Side-chain swaps in a nanobody designed against a carboxymuconolactone decarboxylase-like protein

The surface covered by the nanobody consisted of a short, nonpolar loop and the helices around it, which offered both polar and nonpolar side chains. It belonged to a carboxymuconolactone decarboxylase-like domain-containing protein from Actinomycetes. All structures and binding effects described here were predicted by computation, and none was measured in a laboratory.

Target sequence: MTPITSRKELAAAYQRIFAVVPPSLEVKESTYDNQGMGDVIDAIENTRMAVLEAGPMTPREVQLVQLGMCAVMAYDAGAGLHANAAIAHGATEADLLQVTQIAWVTAGAVGFNTAFTAVKNATK

Starting nanobody: EVQLQASGGGLVQPGGSLRLSCAASGITSSIYQMSWYRQAPGKQREVVATILTSGLTVYQDSVEGRFTISRDMAKNTVYLQMNSLKPEDTAVYFCNARSNTKGYLQYWGQGTQVTVSS

The two are predicted to dock like this:
């Protein structure tokens, strides 16, 4: 894996992995770059890409796992990101609905509601 | 509601050019990126090019240097200039817009067929 060293390369990686380049990404990058603190952003994002792309799970599997984890955390923005990314890598609506059920048996109504909202928004 | 209409597809010989247009209505300030996707028969839909509200552009490796995404803010229209077309670019092309609200909602236009063949 080639290290990401530019903001264009980072945006391309997000588009490839998530199908989404969140608007907060550009704001965070410029904010820290303007203070000379961009190296930490580079380190964090390179670690993310290595974890998400270098392991034995398919991209679809990785995103379904992250959807479930974000659902348990009640992290709406992350759940939305990962539901969209899962679809971009071939997840079906049925796959996503199973994640909502897994979130329910794991974390109750909070997990279910977070996952379900993300899934319904992503499959509109 | 955001509505997208794609046009400009057609039949072209290898090495030729086409310009796709995506006219958008109902665009809100929450739309933060617009993209062109393509889908060849039997394959999954894939992103080809993306343009952010900042003006930053991102391309799939196989089209970089050949395709250019751009927009006309006054007309709410996004374009894809496709040069040096190859048979492998043959696909139905779709335009897409994404909102930064409610889990990154997306909106799709109807597809326009691009066919590159002798």
């Amino acid at each position: 894996m080639t290290p990401i060293t530019s903001r264009k390369e980072l945006a391309a990686a997000y588009q490839r992995i998530f199908a989404v380049v969140p608007p907060s990404l550009e704001v965070k990058e410029s904010t820290y770059d303007n203070q000379g603190m961009g190296d930490v952003i580079d380190a964090i994002e390179n670690t993310r890409m290595a974890v998400l792309e270098a392991g034995p799970m398919t991209p679809r599997e990785v995103q379904l796992v992250q959807l479930g984890m974000c659902a348990v955390m009640a992290y709406d923005a992350g759940a939305g990101l990962h539901a969209n990314a899962a679809i971009a890598h071939g997840a079906t609506e049925a796959d996503l609905l199973q994640v909502t059920q897994i979130a329910w048996v794991t974390a109750g109504a909070v997990g279910f509601n977070t996952a379900f909202t993300a899934v319904k928004n992503a499959t509109k | 509601e955001v509505q997208l209409q794609a046009s400009g597809g057609g039949l072209v010989q290898p090495g030729g050019s086409l310009r796709l247009s995506c006219a958008a209505s109902g665009i809100t300030s929450s739309i933060y990126q617009m993209s062109w996707y393509r889908q060849a028969p039997g394959k999954q839909r894939e992103v080809v090019a993306t343009i952010l509200t900042s003006g930053l552009t991102v391309y799939q490796d196989s089209v970089e240097g050949r395709f250019t995404i751009s927009r006309d803010m006054a007309k709410n229209t996004v374009y894809l200039q496709m040069n040096s077309l190859k048979p492998e670019d043959t696909a139905v092309y779709f335009c897409n817009a994404r909102s930064n609200t409610k889990g990154y909602l997306q909106y799709w236009g109807q597809g326009t067929q691009v066919t590159v063949s002798s």

Residues were numbered sequentially along each chain, without an antibody numbering scheme. At the start, binder Gln33 and Arg98 hydrogen-bonded to the backbone of the target loop, Ala19 to Pro22. CDR2 met target helix residues from Lys8 to Glu26, while CDR3 reached target Gly80, Leu81, Asn84 and Asn121. Each candidate was made by swapping binder residues in the template, the best design up to that point, and was compared with it.

With Leu105Ile in CDR3, the predicted interaction was essentially undisturbed. Both side chains rested against target Asn121, suggesting that this contact tolerated either branching pattern. The starting design remained the template.

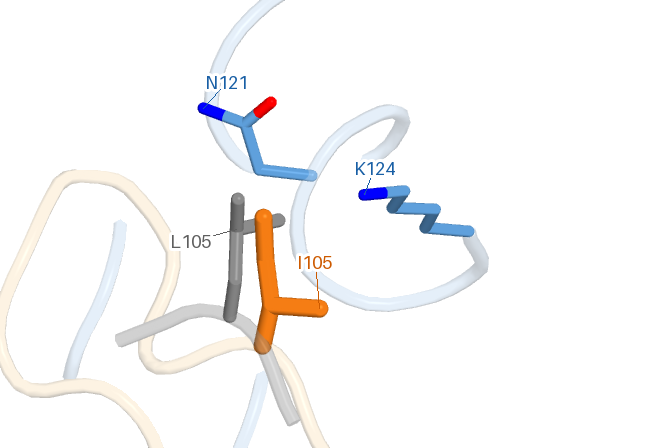
Leu105Ile beside target Asn121 and Lys124, with the old side chain in gray, the new one in orange and target residues in blue. Only one of the repeated predictions is pictured each time, with dashes for its possible hydrogen bonds; the discussion ignores those that don't recur across predictions.

The predicted affinity conferred by Tyr32Thr, Arg98Lys and Leu105Pro together trailed that of the template. Binder Tyr32 had covered target Val20 and Pro23, Arg98 had hydrogen-bonded to target Asn84 and the Ala19 backbone, and Leu105 had touched target Asn121. The candidate could not be placed reliably on the target. Threonine offers less surface than tyrosine, lysine has fewer hydrogen-bond donors than arginine, and proline constrains the backbone, so any of the swaps might have contributed.

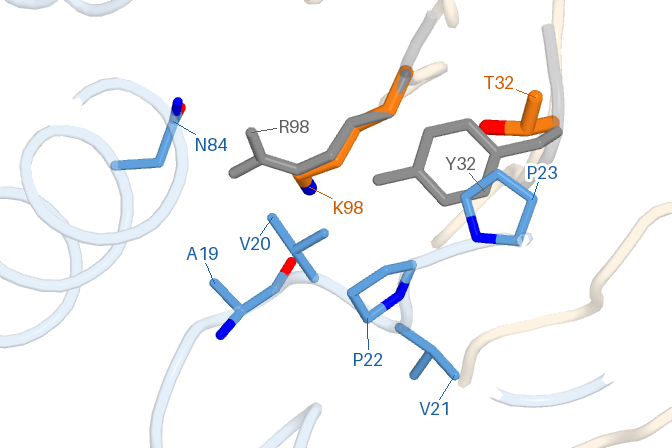
Arg98Lys and Tyr32Thr, laid onto the template's pose, with target Ala19 to Pro23 and Asn84.

Against the template, Leu52His in CDR2 was predicted to lose on binding. Leucine had made a nonpolar contact with target Val21. A rigid, polar imidazole probably suited that neighbor less well, although the model was too uncertain to show where the histidine lay.

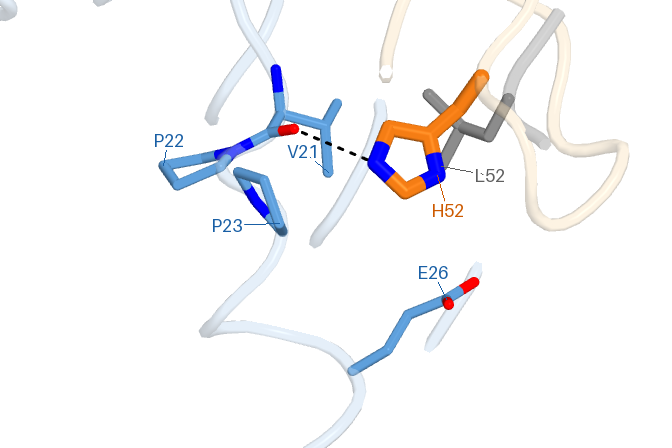
Leu52His with target Val21, Pro22, Pro23 and Glu26.

For Arg98Glu in CDR3, the computed binding verdict was unfavorable. Arginine had lain against target Val20 while hydrogen-bonding to target Ala19 and Asn84. No dependable arrangement emerged for glutamate, but it is shorter and, when charged, cannot donate a hydrogen bond to a backbone carbonyl, which could explain the loss.

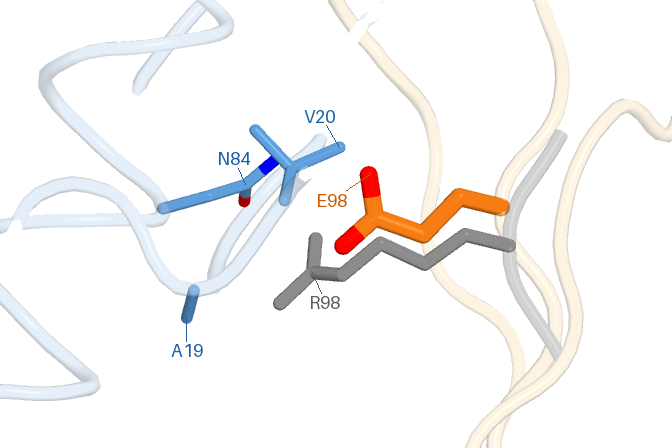
Arg98Glu with target Ala19, Val20 and Asn84.

Due to Gln33Tyr in CDR1, the modelled interaction was undermined. The glutamine had hydrogen-bonded to the backbone of target Ala19 and Val21, a role that suits an amide able to donate and accept at once. A bulky phenol presumably could not reproduce that geometry, though the candidate's position on the target was unresolved.

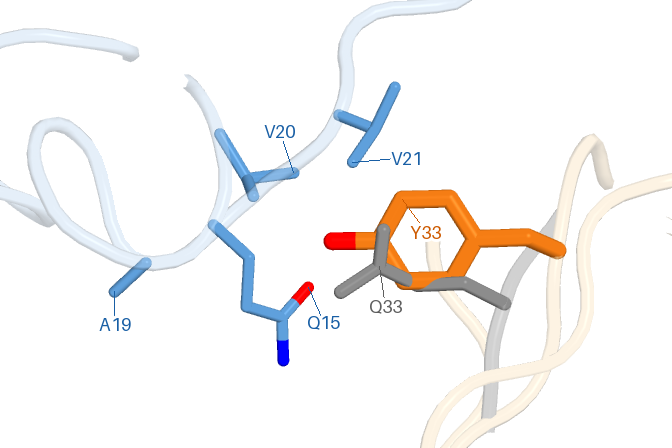
Gln33Tyr with target Gln15, Ala19, Val20 and Val21.

The predicted affinity conferred by Arg98Trp exceeded that of the template. Tryptophan kept the hydrogen bond to the target Ala19 backbone and lay against target Ala19, Val20 and Asn84. Its indole apparently preserved a suitable donor while presenting a broader nonpolar face to the loop. Hydrogen bonding to target Asn84 passed from binder Arg98 and the Gly103 backbone to binder Gln106 and the Tyr104 backbone. Tyr104 also reached target Pro22, whereas binder Val58 and Asn100 lost contact with target Gln15 and Pro23, respectively. This candidate became the template.

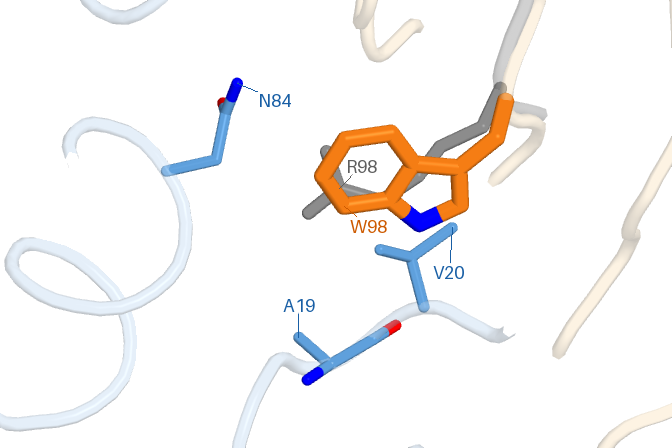
Arg98Trp with target Ala19, Val20 and Asn84.

Against the new template, Gln33Ser was expected to lose on binding. Here the glutamine had hydrogen-bonded to target Gln15 as well as the loop backbone, and had pressed on target Val20. Serine only grazed target Val21. The nanobody shifted, losing the bond from its Trp98 to target Ala19 and a salt bridge from its Glu64 to target Lys8. New hydrogen bonds, from binder Tyr37 to the Ala19 backbone and from the binder Thr57 backbone to Lys8, did not compensate. With tyrosine and serine both disfavored, position 33 seemed to depend on the length and amide of glutamine.

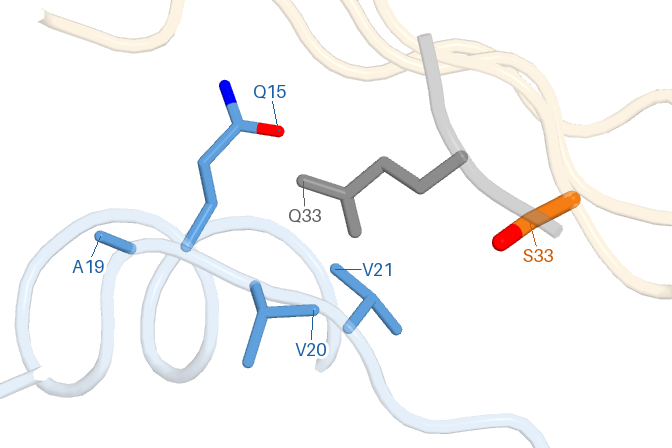
Gln33Ser with target Gln15, Ala19, Val20 and Val21.

For Leu105Pro alone, the computed binding verdict was strongly unfavorable. Leucine had rested on target Asn121, while proline kept no consistent contact. The nanobody moved, its Gln33 lost hydrogen bonds to target Gln15 and Ala19, and its Leu56 left target Lys8, although some contacts formed elsewhere. Because isoleucine had been tolerated, the likely cause was a change in CDR3 shape imposed by proline, perhaps compounded by the missing side-chain contact.

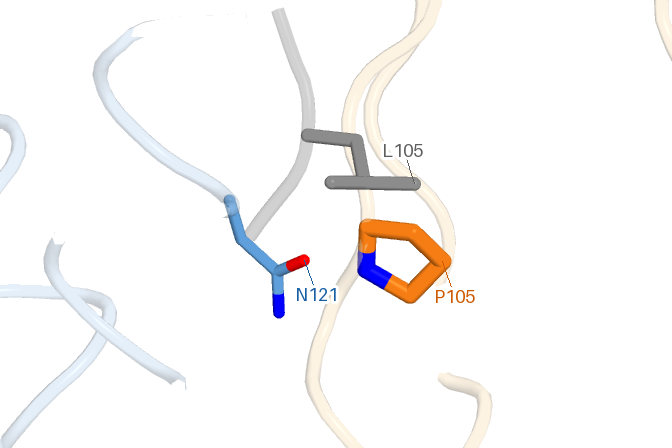
Leu105Pro with target Asn121.

Due to Ser54Val, Leu56Ala and Thr57Tyr, all in CDR2, the predicted interaction was severely undermined. Binder Ser54 had hydrogen-bonded to target Glu26, Leu56 had lain along target Lys8, and Thr57 had brushed the same lysine. The swaps removed the serine hydroxyl, shortened a nonpolar side chain and added a large ring. No trustworthy model of the complex resulted, and their separate effects could not be distinguished.

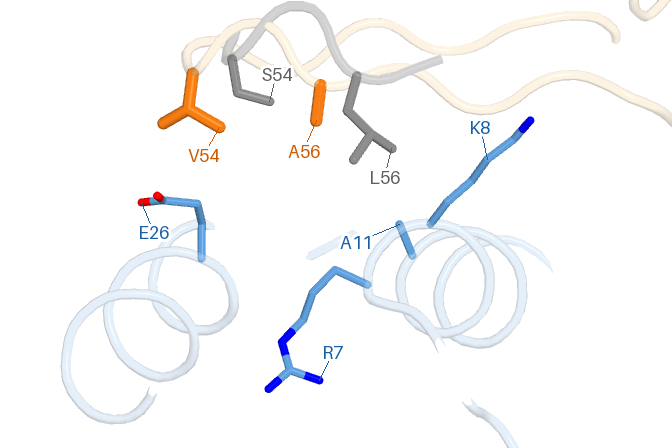
Leu56Ala and Ser54Val with target Arg7, Lys8, Ala11 and Glu26.

The predicted affinity conferred by Tyr107Asp, at the end of CDR3, far exceeded that of the template. Neither residue touched the target consistently in this comparison, and the only new contact was between binder Thr101 and target Pro23. The contacts therefore did not explain so large a gain, although an effect of the negative charge or of CDR3 conformation was possible. Asp107 joined Trp98 in the template.

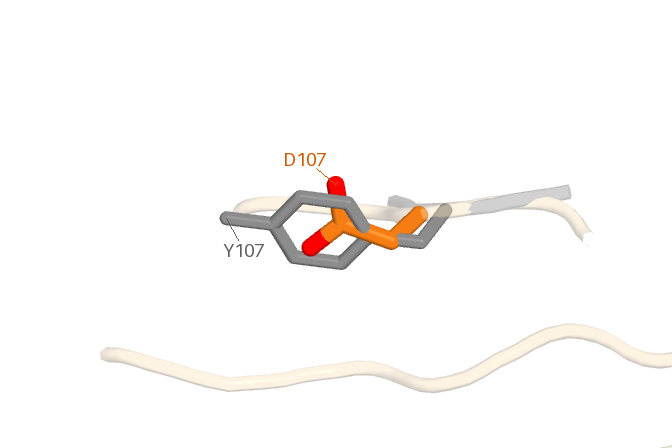
Tyr107Asp, with no target residue near enough to be drawn.

Against this template, Tyr104Arg in CDR3 was predicted to lose heavily on binding. Tyrosine had nestled among target Val20, Pro22, Ala77, Gly80 and Leu81, with its backbone hydrogen-bonded to target Asn84. Arginine gave up that packing and instead bonded to target Asn84 and the Ala122 backbone. The nanobody was displaced, and its Gln33 and Trp98 both lost their bonds to target Ala19. The nonpolar patch between loop and helix appeared to suit an aromatic ring much better than a charged group.

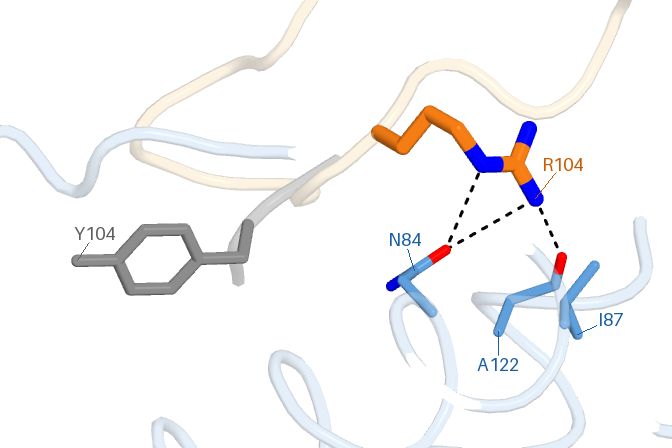
Tyr104Arg, with the old binder laid onto the new pose, beside target Asn84, Ile87 and Ala122.

For Thr101Pro, Gly103Gln and Leu105Ile together, the computed binding verdict was favorable. Their own contacts changed little: binder Pro101 met target Pro23 as threonine had, and Ile105 stayed on target Asn121. Like the glycine before it, Gln103 only skimmed the target, now at Gly80, Thr117 and Asn121. In the binder framework, Tyr37 gained a hydrogen bond to target Gln15. Adding a proline and removing a glycine may have steadied CDR3, but no single swap could be credited, and Leu105Ile alone had been neutral in the starting design. All three were carried forward.

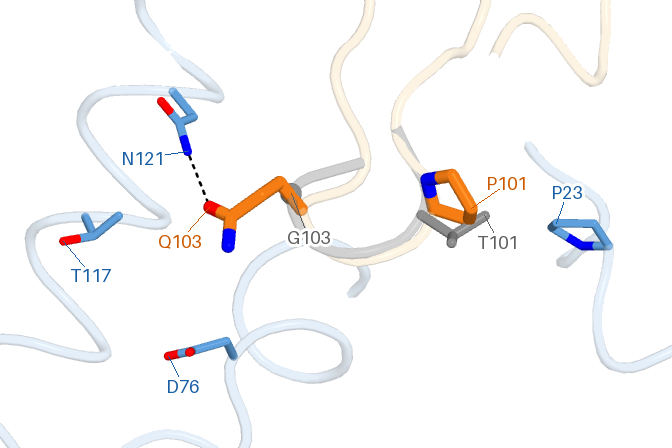
Gly103Gln and Thr101Pro with target Pro23, Asp76, Thr117 and Asn121.

Due to Ser54Met in CDR2, the modelled interaction was weakened. Methionine still touched target Glu26 but could not supply the hydrogen bond that serine had made. A carboxylate was probably better served by a small hydroxyl than by a nonpolar chain, a reading consistent with the earlier candidate that contained Ser54Val.

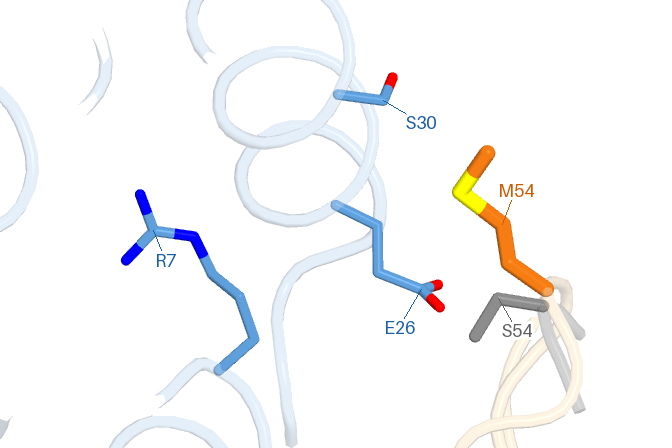
Ser54Met with target Arg7, Glu26 and Ser30.

The predicted affinity conferred by Trp98Tyr trailed that of the template. Tyrosine retained contact with target Val20 but lost the hydrogen bond to the target Ala19 backbone and the packing against Ala19 and Asn84. Binder Tyr37 also lost its bond to target Gln15, and binder Tyr104 left target Gly80. An aromatic ring alone thus seemed insufficient. Across the residues tried at position 98, the best result appeared to come from combining a donor that reached Ala19 with a broad packing surface.

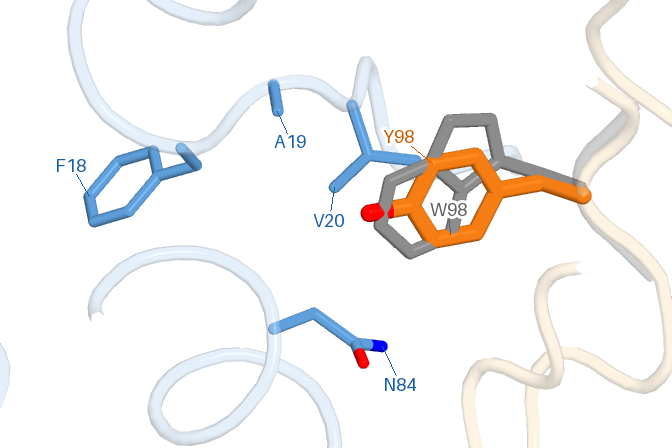
Trp98Tyr with target Phe18, Ala19, Val20 and Asn84.

Against the template, Tyr104Glu was expected to lose on binding by a wide margin. Where tyrosine had spanned the patch around target Val20 and Leu81, glutamate found no lasting partner. The nanobody settled differently, its Tyr32 leaving target Val20 and its Gln33 losing bonds to target Gln15 and Ala19. New contacts, including those of binder Tyr37 and Val47 with target Ala19, did not make up the difference. Both charges had now fared poorly at position 104, pointing to lost ring packing as the common cause.

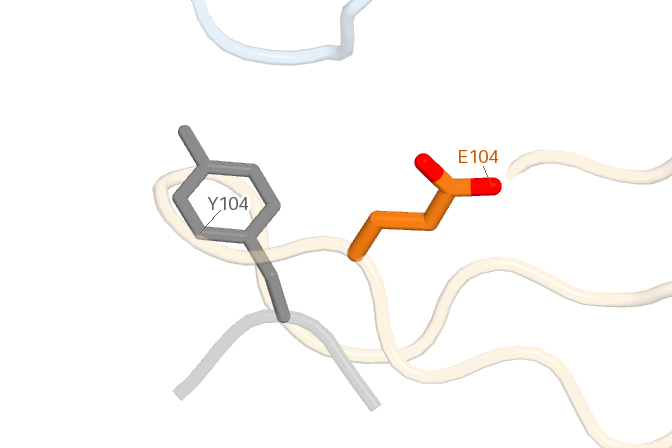
Tyr104Glu, with the old binder laid onto the new pose and no target residue near enough to be drawn.

The best design overall carried Arg98Trp, Thr101Pro, Gly103Gln, Leu105Ile and Tyr107Asp. It was predicted to bind far better than the starting nanobody, and its interface was modelled with confidence.

Final nanobody: EVQLQASGGGLVQPGGSLRLSCAASGITSSIYQMSWYRQAPGKQREVVATILTSGLTVYQDSVEGRFTISRDMAKNTVYLQMNSLKPEDTAVYFCNAWSNPKQYIQDWGQGTQVTVSS

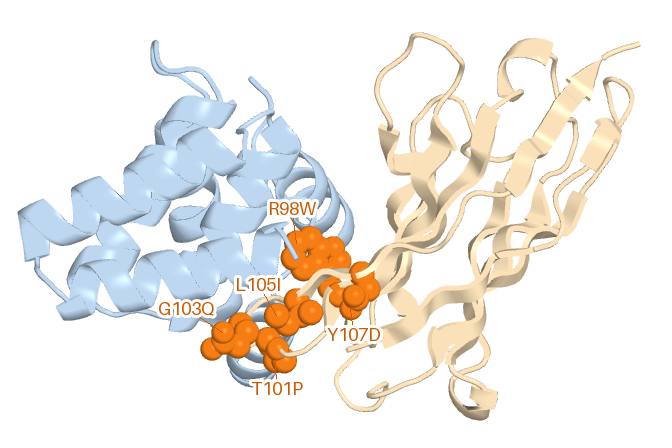
The final complex, with the target in pale blue, the binder in pale orange and side chains that differ from the start as orange spheres.

In the final model, target Lys124 formed a salt bridge with binder Asp107 and a hydrogen bond with the backbone of binder Gln106. This offered a possible reason for the benefit of Tyr107Asp, though a tentative one, since the salt bridge had not been evident when that swap was first made.

Taken together, the predictions favored a binder that hydrogen-bonded to the backbone of the target loop while covering its nonpolar side chains. On the binder, this meant a glutamine amide at position 33, a tryptophan indole at 98 and a tyrosine ring at 104. Around that core, they favored leucine at 52 against target Val21, a small hydroxyl at 54 for target Glu26, leucine or isoleucine at 105 against target Asn121, and aspartate at 107, with Pro101 and Gln103 supported only as part of a combination. They disfavored either charge at binder position 104, proline at 105, glutamate or tyrosine at 98, serine or tyrosine at 33, histidine at 52 and a nonpolar side chain at 54. Wherever a swap shifted the nanobody and broke the bond from its Gln33 to target Ala19, predicted binding fell despite new contacts elsewhere.